# Minibinder replacements along a strand of a pyridoxamine 5'-phosphate oxidase-like protein

A lysine flanked by valine and isoleucine marks the middle of the binding site on the pyridoxamine 5'-phosphate oxidase-like domain-containing protein from Lentilactobacillus senioris. The starting design, a 78-residue minibinder, paired a strand with the one carrying this lysine. All structures and binding outcomes here were predicted by computer, and none was measured.

Target sequence: METELMNQALQAADRLALSTSLANLADVKIVNFVWYQDQPGVLYFAAKKNSAAIAVYEQHPDAALVTIPRNEIEHCPSVRSHHVNIEHATQSMLDLLPRYLELIPGYQKIWDASGESLEAFEIKMSSAVVNNDLGNKQTYRF

Starting binder sequence: DFQDEFDDDTDRRILRAIFRDALARNIRVRVFFGEIMDNEYLLTPIGDDTATLAVRRPDGSTRVYRLTDDDFDFRRRR

Backbone model:
């Protein structure tokens, strides 16, 4: 599977929009995420412990997402998926923290202020589309 | 003022994109920024080019705005 466009899109982004639903109300959360090149189709994000958002994920783990470039660059590729499953991560936020610090500028301050209140989640995409709005489009299955 | 709800151009641009999608699909969308969610933003389409935005703060107070796409165009006070 050719992953160059996917890697470009993931490297350009530090946030994603995660769309979930429960009881006919769509929710969108704009959250930071991290990823590992040796784990294709898997993203990690954090949510506040004991929050209503976690109850949504546990009741309705099927979701959709789009990655958000950190800079407003015309035609920057993004990852979109309508077929994701959300689960509690087996890793802790402490396990993921080095990757957050590597990928997200300024995350140390967020961690110092709020890290104890965060719990880690895993997103598994079954498929994704990456495009840059210039007709460069690639579909991925995982 | 609606302009006062954003300190960060990125959050404004994200909400504008969601606003456009909510209008196109004629659906209500609830938006949260960040892992620690202080404010809740509820977009409700009320016309072809218009939506209300209810911003609910942690203290329970709510501000409601009536928005069109042009309301997202600002860099500083008018």

Binder residues 30 to 34 made backbone hydrogen bonds to target Ala26, Val28 and Ile30, passing the central Lys29. The binder's first helix touched target Arg15, Val28, Ile30, Ile68 and Glu72, and the loop after its first strand reached toward target Lys48 and Ser114. Each trial was built on the running best and compared with it. All replacements were in the binder.

## Trial 1: Arg30Tyr/Phe33His/Glu35Asp

Arg30Tyr/Phe33His/Glu35Asp was predicted to destabilize the complex severely. On the binder's strand, Arg30 had formed a salt bridge with target Asp27, and Phe33 had rested on target Ile30. Loop residue Glu35 had hydrogen-bonded to the backbone of target Asn32. Tyrosine lacks the charge, histidine is more polar and aspartate has less reach, but the variant could not be placed reliably and no single cause stood out.

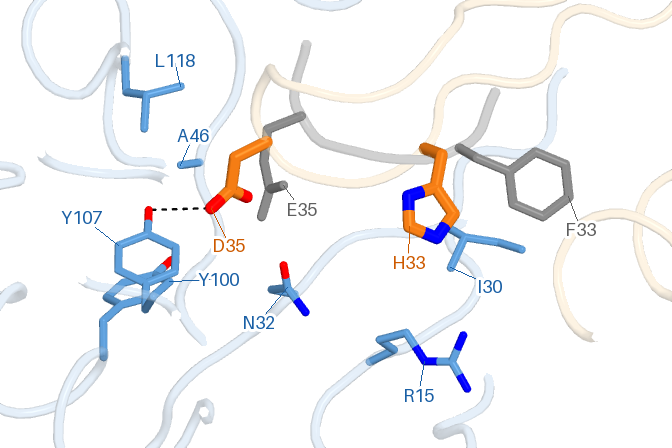
Glu35Asp and Phe33His near target Ile30, Asn32 and Ala46, with old side chains gray, new ones orange and target residues blue. Dashes in these pictures mark polar contacts in a single prediction; the discussion ignores those that don't recur across predictions.

## Trial 2: Arg13Leu/Ile14Met/Phe32Lys

Arg13Leu/Ile14Met/Phe32Lys reduced predicted binding. In the binder's helix, Arg13 had paired with target Glu72, and Ile14 had lain against target Ile30 and Ile68. Strand residue Phe32 had leaned on target Lys29. The new binding mode was uncertain, though losing a salt bridge or bringing lysines together could have contributed.

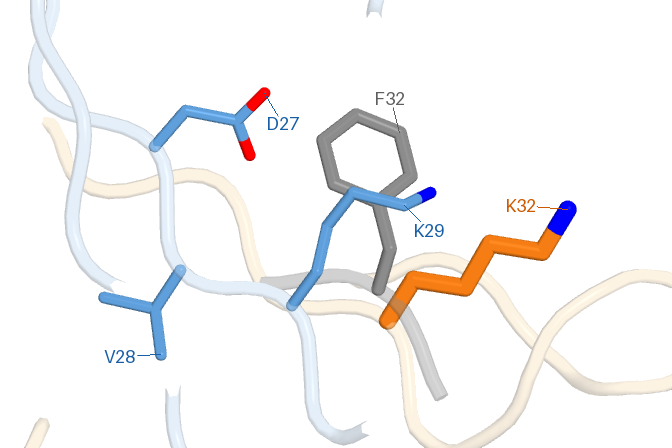
Phe32Lys beside target Asp27, Val28 and Lys29.

## Trial 3: Gly34Met

The predicted effect of Gly34Met was negative. Binder Gly34, just past the strand, had made a backbone hydrogen bond with target Ile30. No dependable arrangement emerged with methionine. Glycine fits tight spaces and adopts unusual backbone angles, and either property may have mattered.

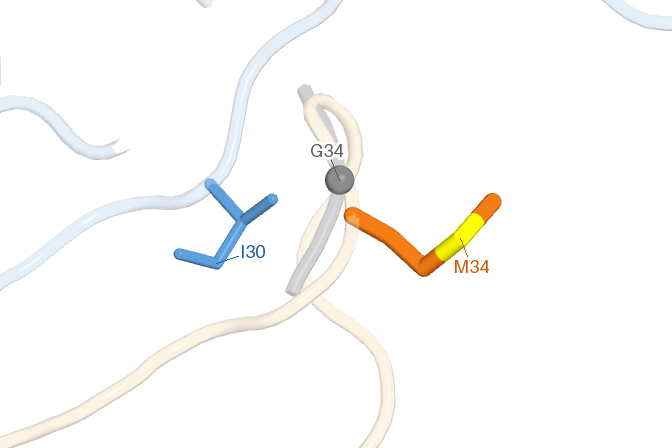
Gly34Met beside target Ile30.

## Trial 4: Asp8Trp/Phe33Leu/Leu42Gln

Asp8Trp/Phe33Leu/Leu42Gln was predicted to be damaging. Binder loop residue Asp8 had only grazed target Arg15, Phe33 had covered target Ile30, and Leu42, in the second strand, had no lasting target contact. The variant's placement was unresolved, so reduced cover over Ile30 could not be separated from the bulky tryptophan or a disturbed binder fold.

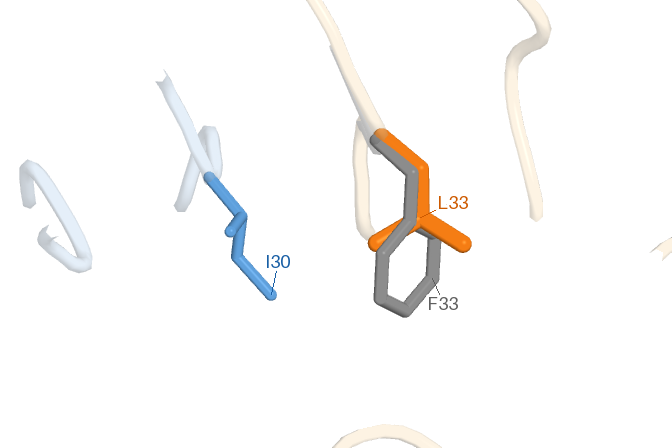
Phe33Leu beside target Ile30.

## Trial 5: Glu35Leu

With Glu35Leu, predicted binding was reduced. Binder Glu35 had lain against target Val31 and Ala46 while hydrogen-bonding to the backbone of target Asn32. Leucine offers a nonpolar surface but no side-chain hydrogen bond. That probably mattered, although the model gave no trustworthy structure to confirm it.

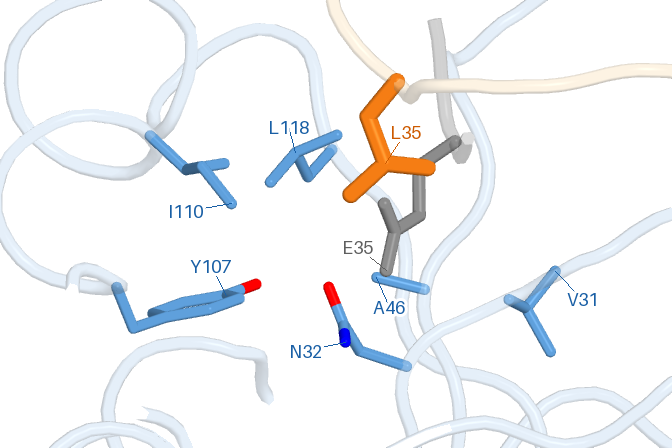
Glu35Leu among target Val31, Asn32, Ala46 and Leu118.

## Trial 6: Ile36Leu

Ile36Leu was predicted to stabilize the complex. Binder loop residue Ile36 had touched target Lys48, Ser114 and Leu118, and leucine kept Lys48 and Ser114. Elsewhere, binder Arg28 gained backbone hydrogen bonds to target Asn24 and Ala26, binder Val29 shifted from target Val28 to Ala26, and binder Glu35 left target Val31. Moving the side-chain branch away from the backbone may have let the loop and strand settle differently. Leu36 entered the running best.

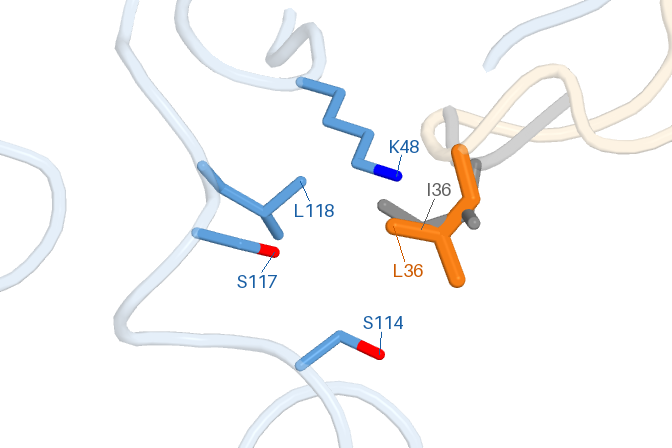
Ile36Leu near target Lys48, Ser114, Ser117 and Leu118.

## Trial 7: Met37Glu

Predicted binding was greatly improved by Met37Glu. In the binder's loop, methionine had rested on target Lys29 and Ala53, whereas glutamate formed a salt bridge with Lys29. Binder Glu35 also regained target Val31 and added a hydrogen bond to target Asn32. Binder Arg28 lost its new backbone bonds, and binder Thr10 loosened from target Arg15. Complementing the lysine's charge was the likeliest source of the gain, and Glu37 was carried forward.

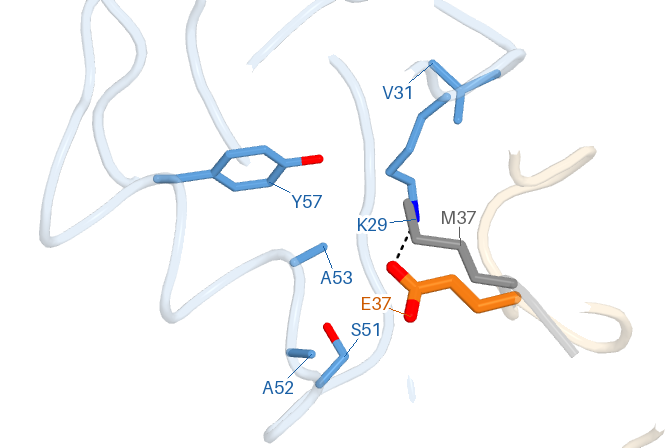
Met37Glu near target Lys29, Val31 and Ala53.

## Trial 8: Thr10Ser

Thr10Ser was predicted to be tolerated, with essentially no change. In the binder's helix, threonine had only brushed target Arg15, while serine hydrogen-bonded to it. Such a bond may add little when it competes with water. The running best kept threonine.

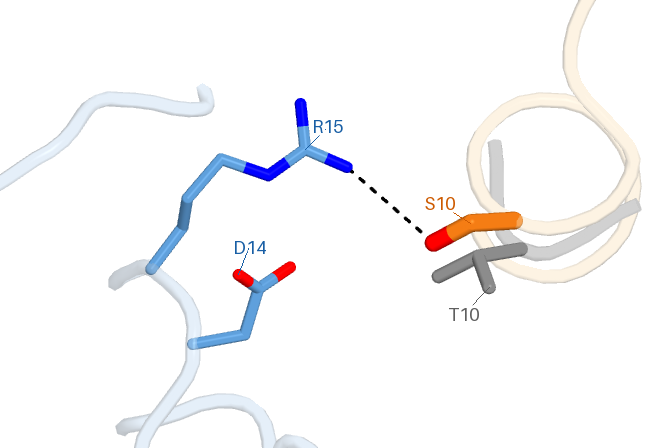
Thr10Ser near target Asp14 and Arg15.

## Trial 9: Asp7Glu

Asp7Glu left predicted binding unchanged. Neither residue at this binder loop position made persistent contact with the target, and the charge was conserved. The replacement was not kept.

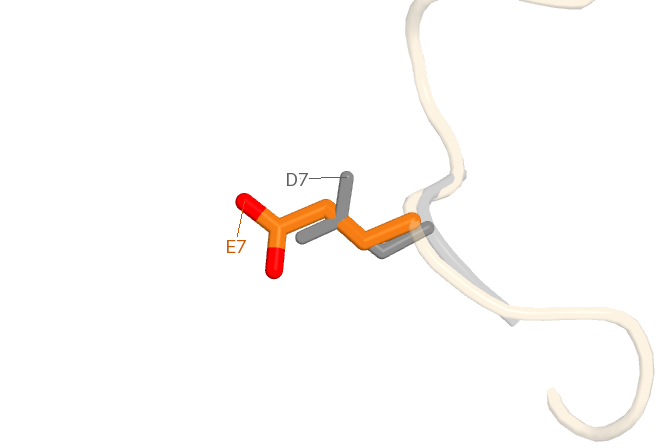
Asp7Glu, with no target residue close enough to be drawn.

## Trial 10: Arg13Lys/Glu35Arg/Glu37Lys

The predicted effect of Arg13Lys/Glu35Arg/Glu37Lys was strongly negative. Binder Arg13 had been only marginally in touch with target Glu72, but Glu35 had bonded to target Asn32 and Lys48, and Glu37 to target Lys29. The variant had no reliable binding mode. Reversing the loop's charges near target lysines was a plausible cause, though the replacements were not separated.

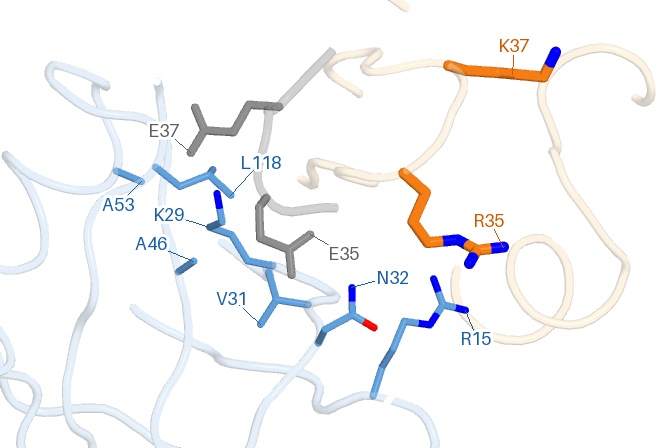
Glu35Arg and Glu37Lys laid onto the earlier design's pose, near target Lys29, Val31 and Asn32.

## Trial 11: Arg30Ser

Arg30Ser was predicted to destabilize the complex. Serine preserved the binder strand's backbone bonds to target Ala26 and Val28 and still touched target Leu25. It lost arginine's packing and salt bridge with target Asp27, suggesting that this side chain contributed beyond the strand pairing.

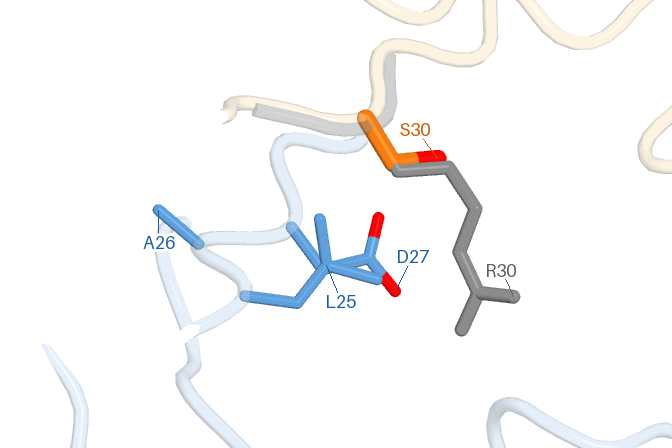
Arg30Ser beside target Leu25, Ala26 and Asp27.

## Trial 12: Glu35Met

Glu35Met was predicted to be highly damaging. Methionine kept the backbone bond to target Lys48 but moved from target Val31 and Ala46 to Ile110 and Leu118, giving up the hydrogen bonds to Asn32. New links from binder Asp8 to target Arg15 and binder Gly34 to target Lys29 did not compensate. As with leucine, nonpolar bulk seemed a poor substitute for glutamate's hydrogen bonding.

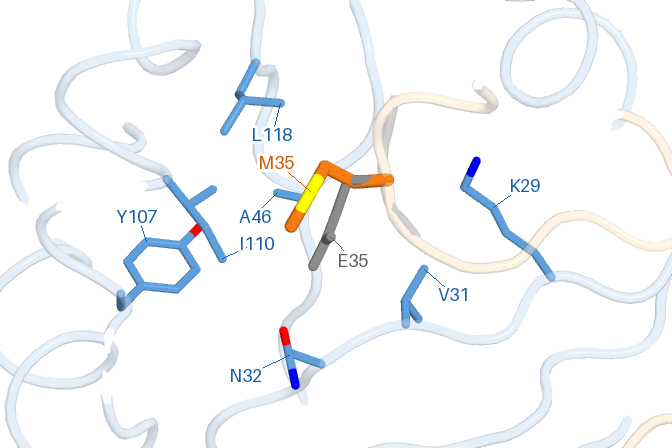
Glu35Met among target Val31, Asn32, Ile110 and Leu118.

## Trial 13: Thr10Ser/Leu36Met/Asn39Pro

Thr10Ser/Leu36Met/Asn39Pro was predicted to be advantageous. Binder Ser10 again hydrogen-bonded to target Arg15. Leu36 had by then touched only target Ser114, whereas the longer, flexible methionine also reached target Lys48 and Ser117. Binder loop position 39 stayed off the target with either residue. Since Thr10Ser alone had been neutral, broader packing by Met36 or loop stiffening by Pro39 was the likelier explanation, but neither was isolated. All three joined the running best.

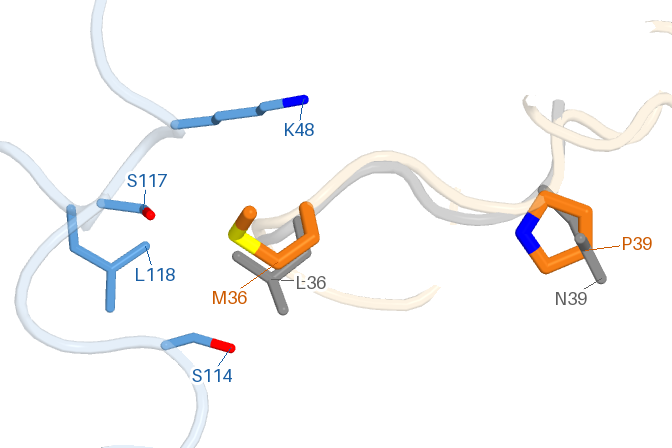
Leu36Met and Asn39Pro, with target Lys48, Ser114, Ser117 and Leu118.

## Trial 14: Arg30Lys

Predicted binding was reduced by Arg30Lys. Lysine retained the backbone pairing and touched target Asp27, but lost the salt bridge and the contact with target Leu25. Binder Val29 also left target Ala26. Positive charge alone appeared insufficient, perhaps because arginine's longer reach and broad guanidinium group suited this spot.

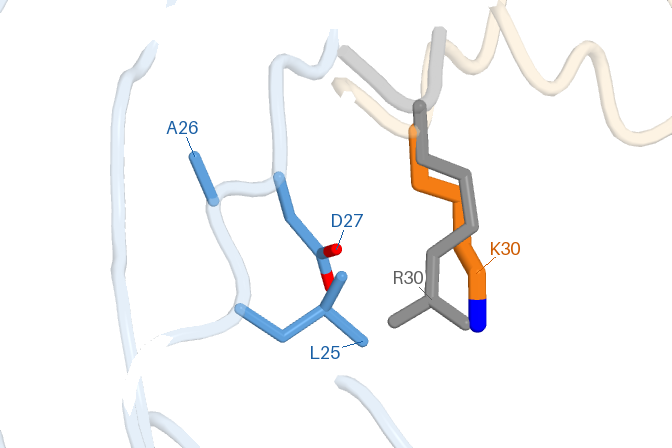
Arg30Lys beside target Leu25, Ala26 and Asp27.

## Trial 15: Arg13Lys/Arg28Glu/Arg30Asp

Arg13Lys/Arg28Glu/Arg30Asp was predicted to destabilize the complex greatly. Binder Lys13 kept the salt bridge to target Glu72, and binder loop position 28 remained peripheral. Asp30 held the backbone pairing but put a negative charge beside target Asp27, and the bridge from binder Glu37 to target Lys29 disappeared. Repulsion at position 30 fitted the earlier results there, although its share of the loss was unknown.

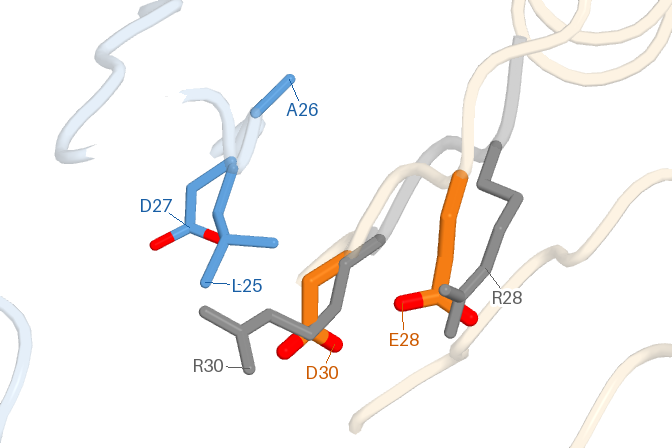
Arg30Asp and Arg28Glu near target Leu25, Ala26 and Asp27.

## Trial 16: Gly34Leu

Gly34Leu had a large negative predicted effect. Leucine lost glycine's backbone bond to target Ile30 and only skimmed Lys29 and Ile30, while binder Glu35 gained a backbone hydrogen bond to target Lys29. Together with the methionine result, this suggested that a bulky side chain disrupted the end of the strand pairing.

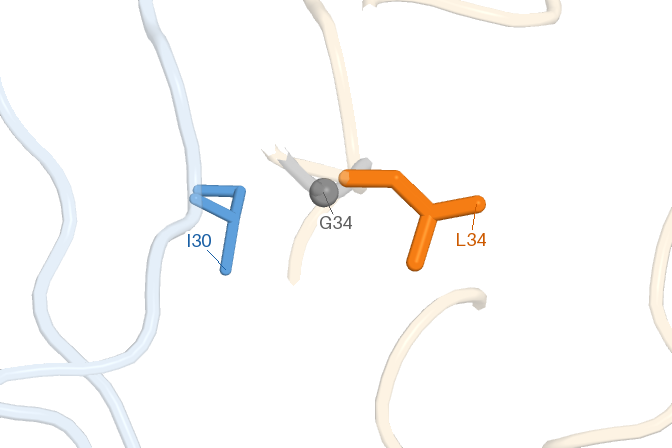
Gly34Leu beside target Ile30.

## The overall best design

The design from trial 13 was the overall best, differing from the start by Thr10Ser/Ile36Met/Met37Glu/Asn39Pro. Its predicted binding was greatly improved, and its interface was modelled with confidence.

Final binder sequence: DFQDEFDDDSDRRILRAIFRDALARNIRVRVFFGEMEDPEYLLTPIGDDTATLAVRRPDGSTRVYRLTDDDFDFRRRR

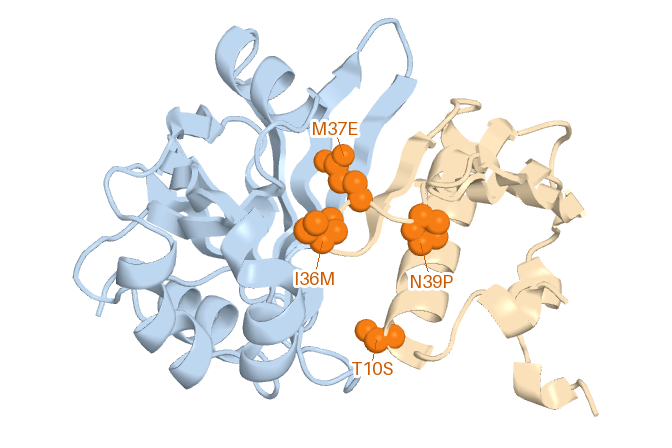
The whole final complex, with the target pale blue, the binder pale orange and side chains that differ from the start as orange spheres.

## What this target wants from a binder

The predictions favored a strand paired with target Ala26, Val28 and Ile30, supported by well-matched charged side chains. These were arginine at binder position 30 for target Asp27, glutamate at 35 for target Asn32, and glutamate at 37 for target Lys29. They also favored glycine at 34 and a nonpolar residue without beta branching at 36, against target Lys48 and Ser114.

Binder Ile14, Ile18, Phe32 and Phe33 supplied nonpolar packing, and Asp11 and Arg13 paired with target Arg15 and Glu72, but none was tested alone. Conservative replacements at binder positions 7 and 10 made little predicted difference. The predictions argued against bulk at 34, nonpolar residues at 35 and even lysine in place of Arg30. On the evidence of combined replacements, they also disfavored like charges facing target Asp27 or Lys29.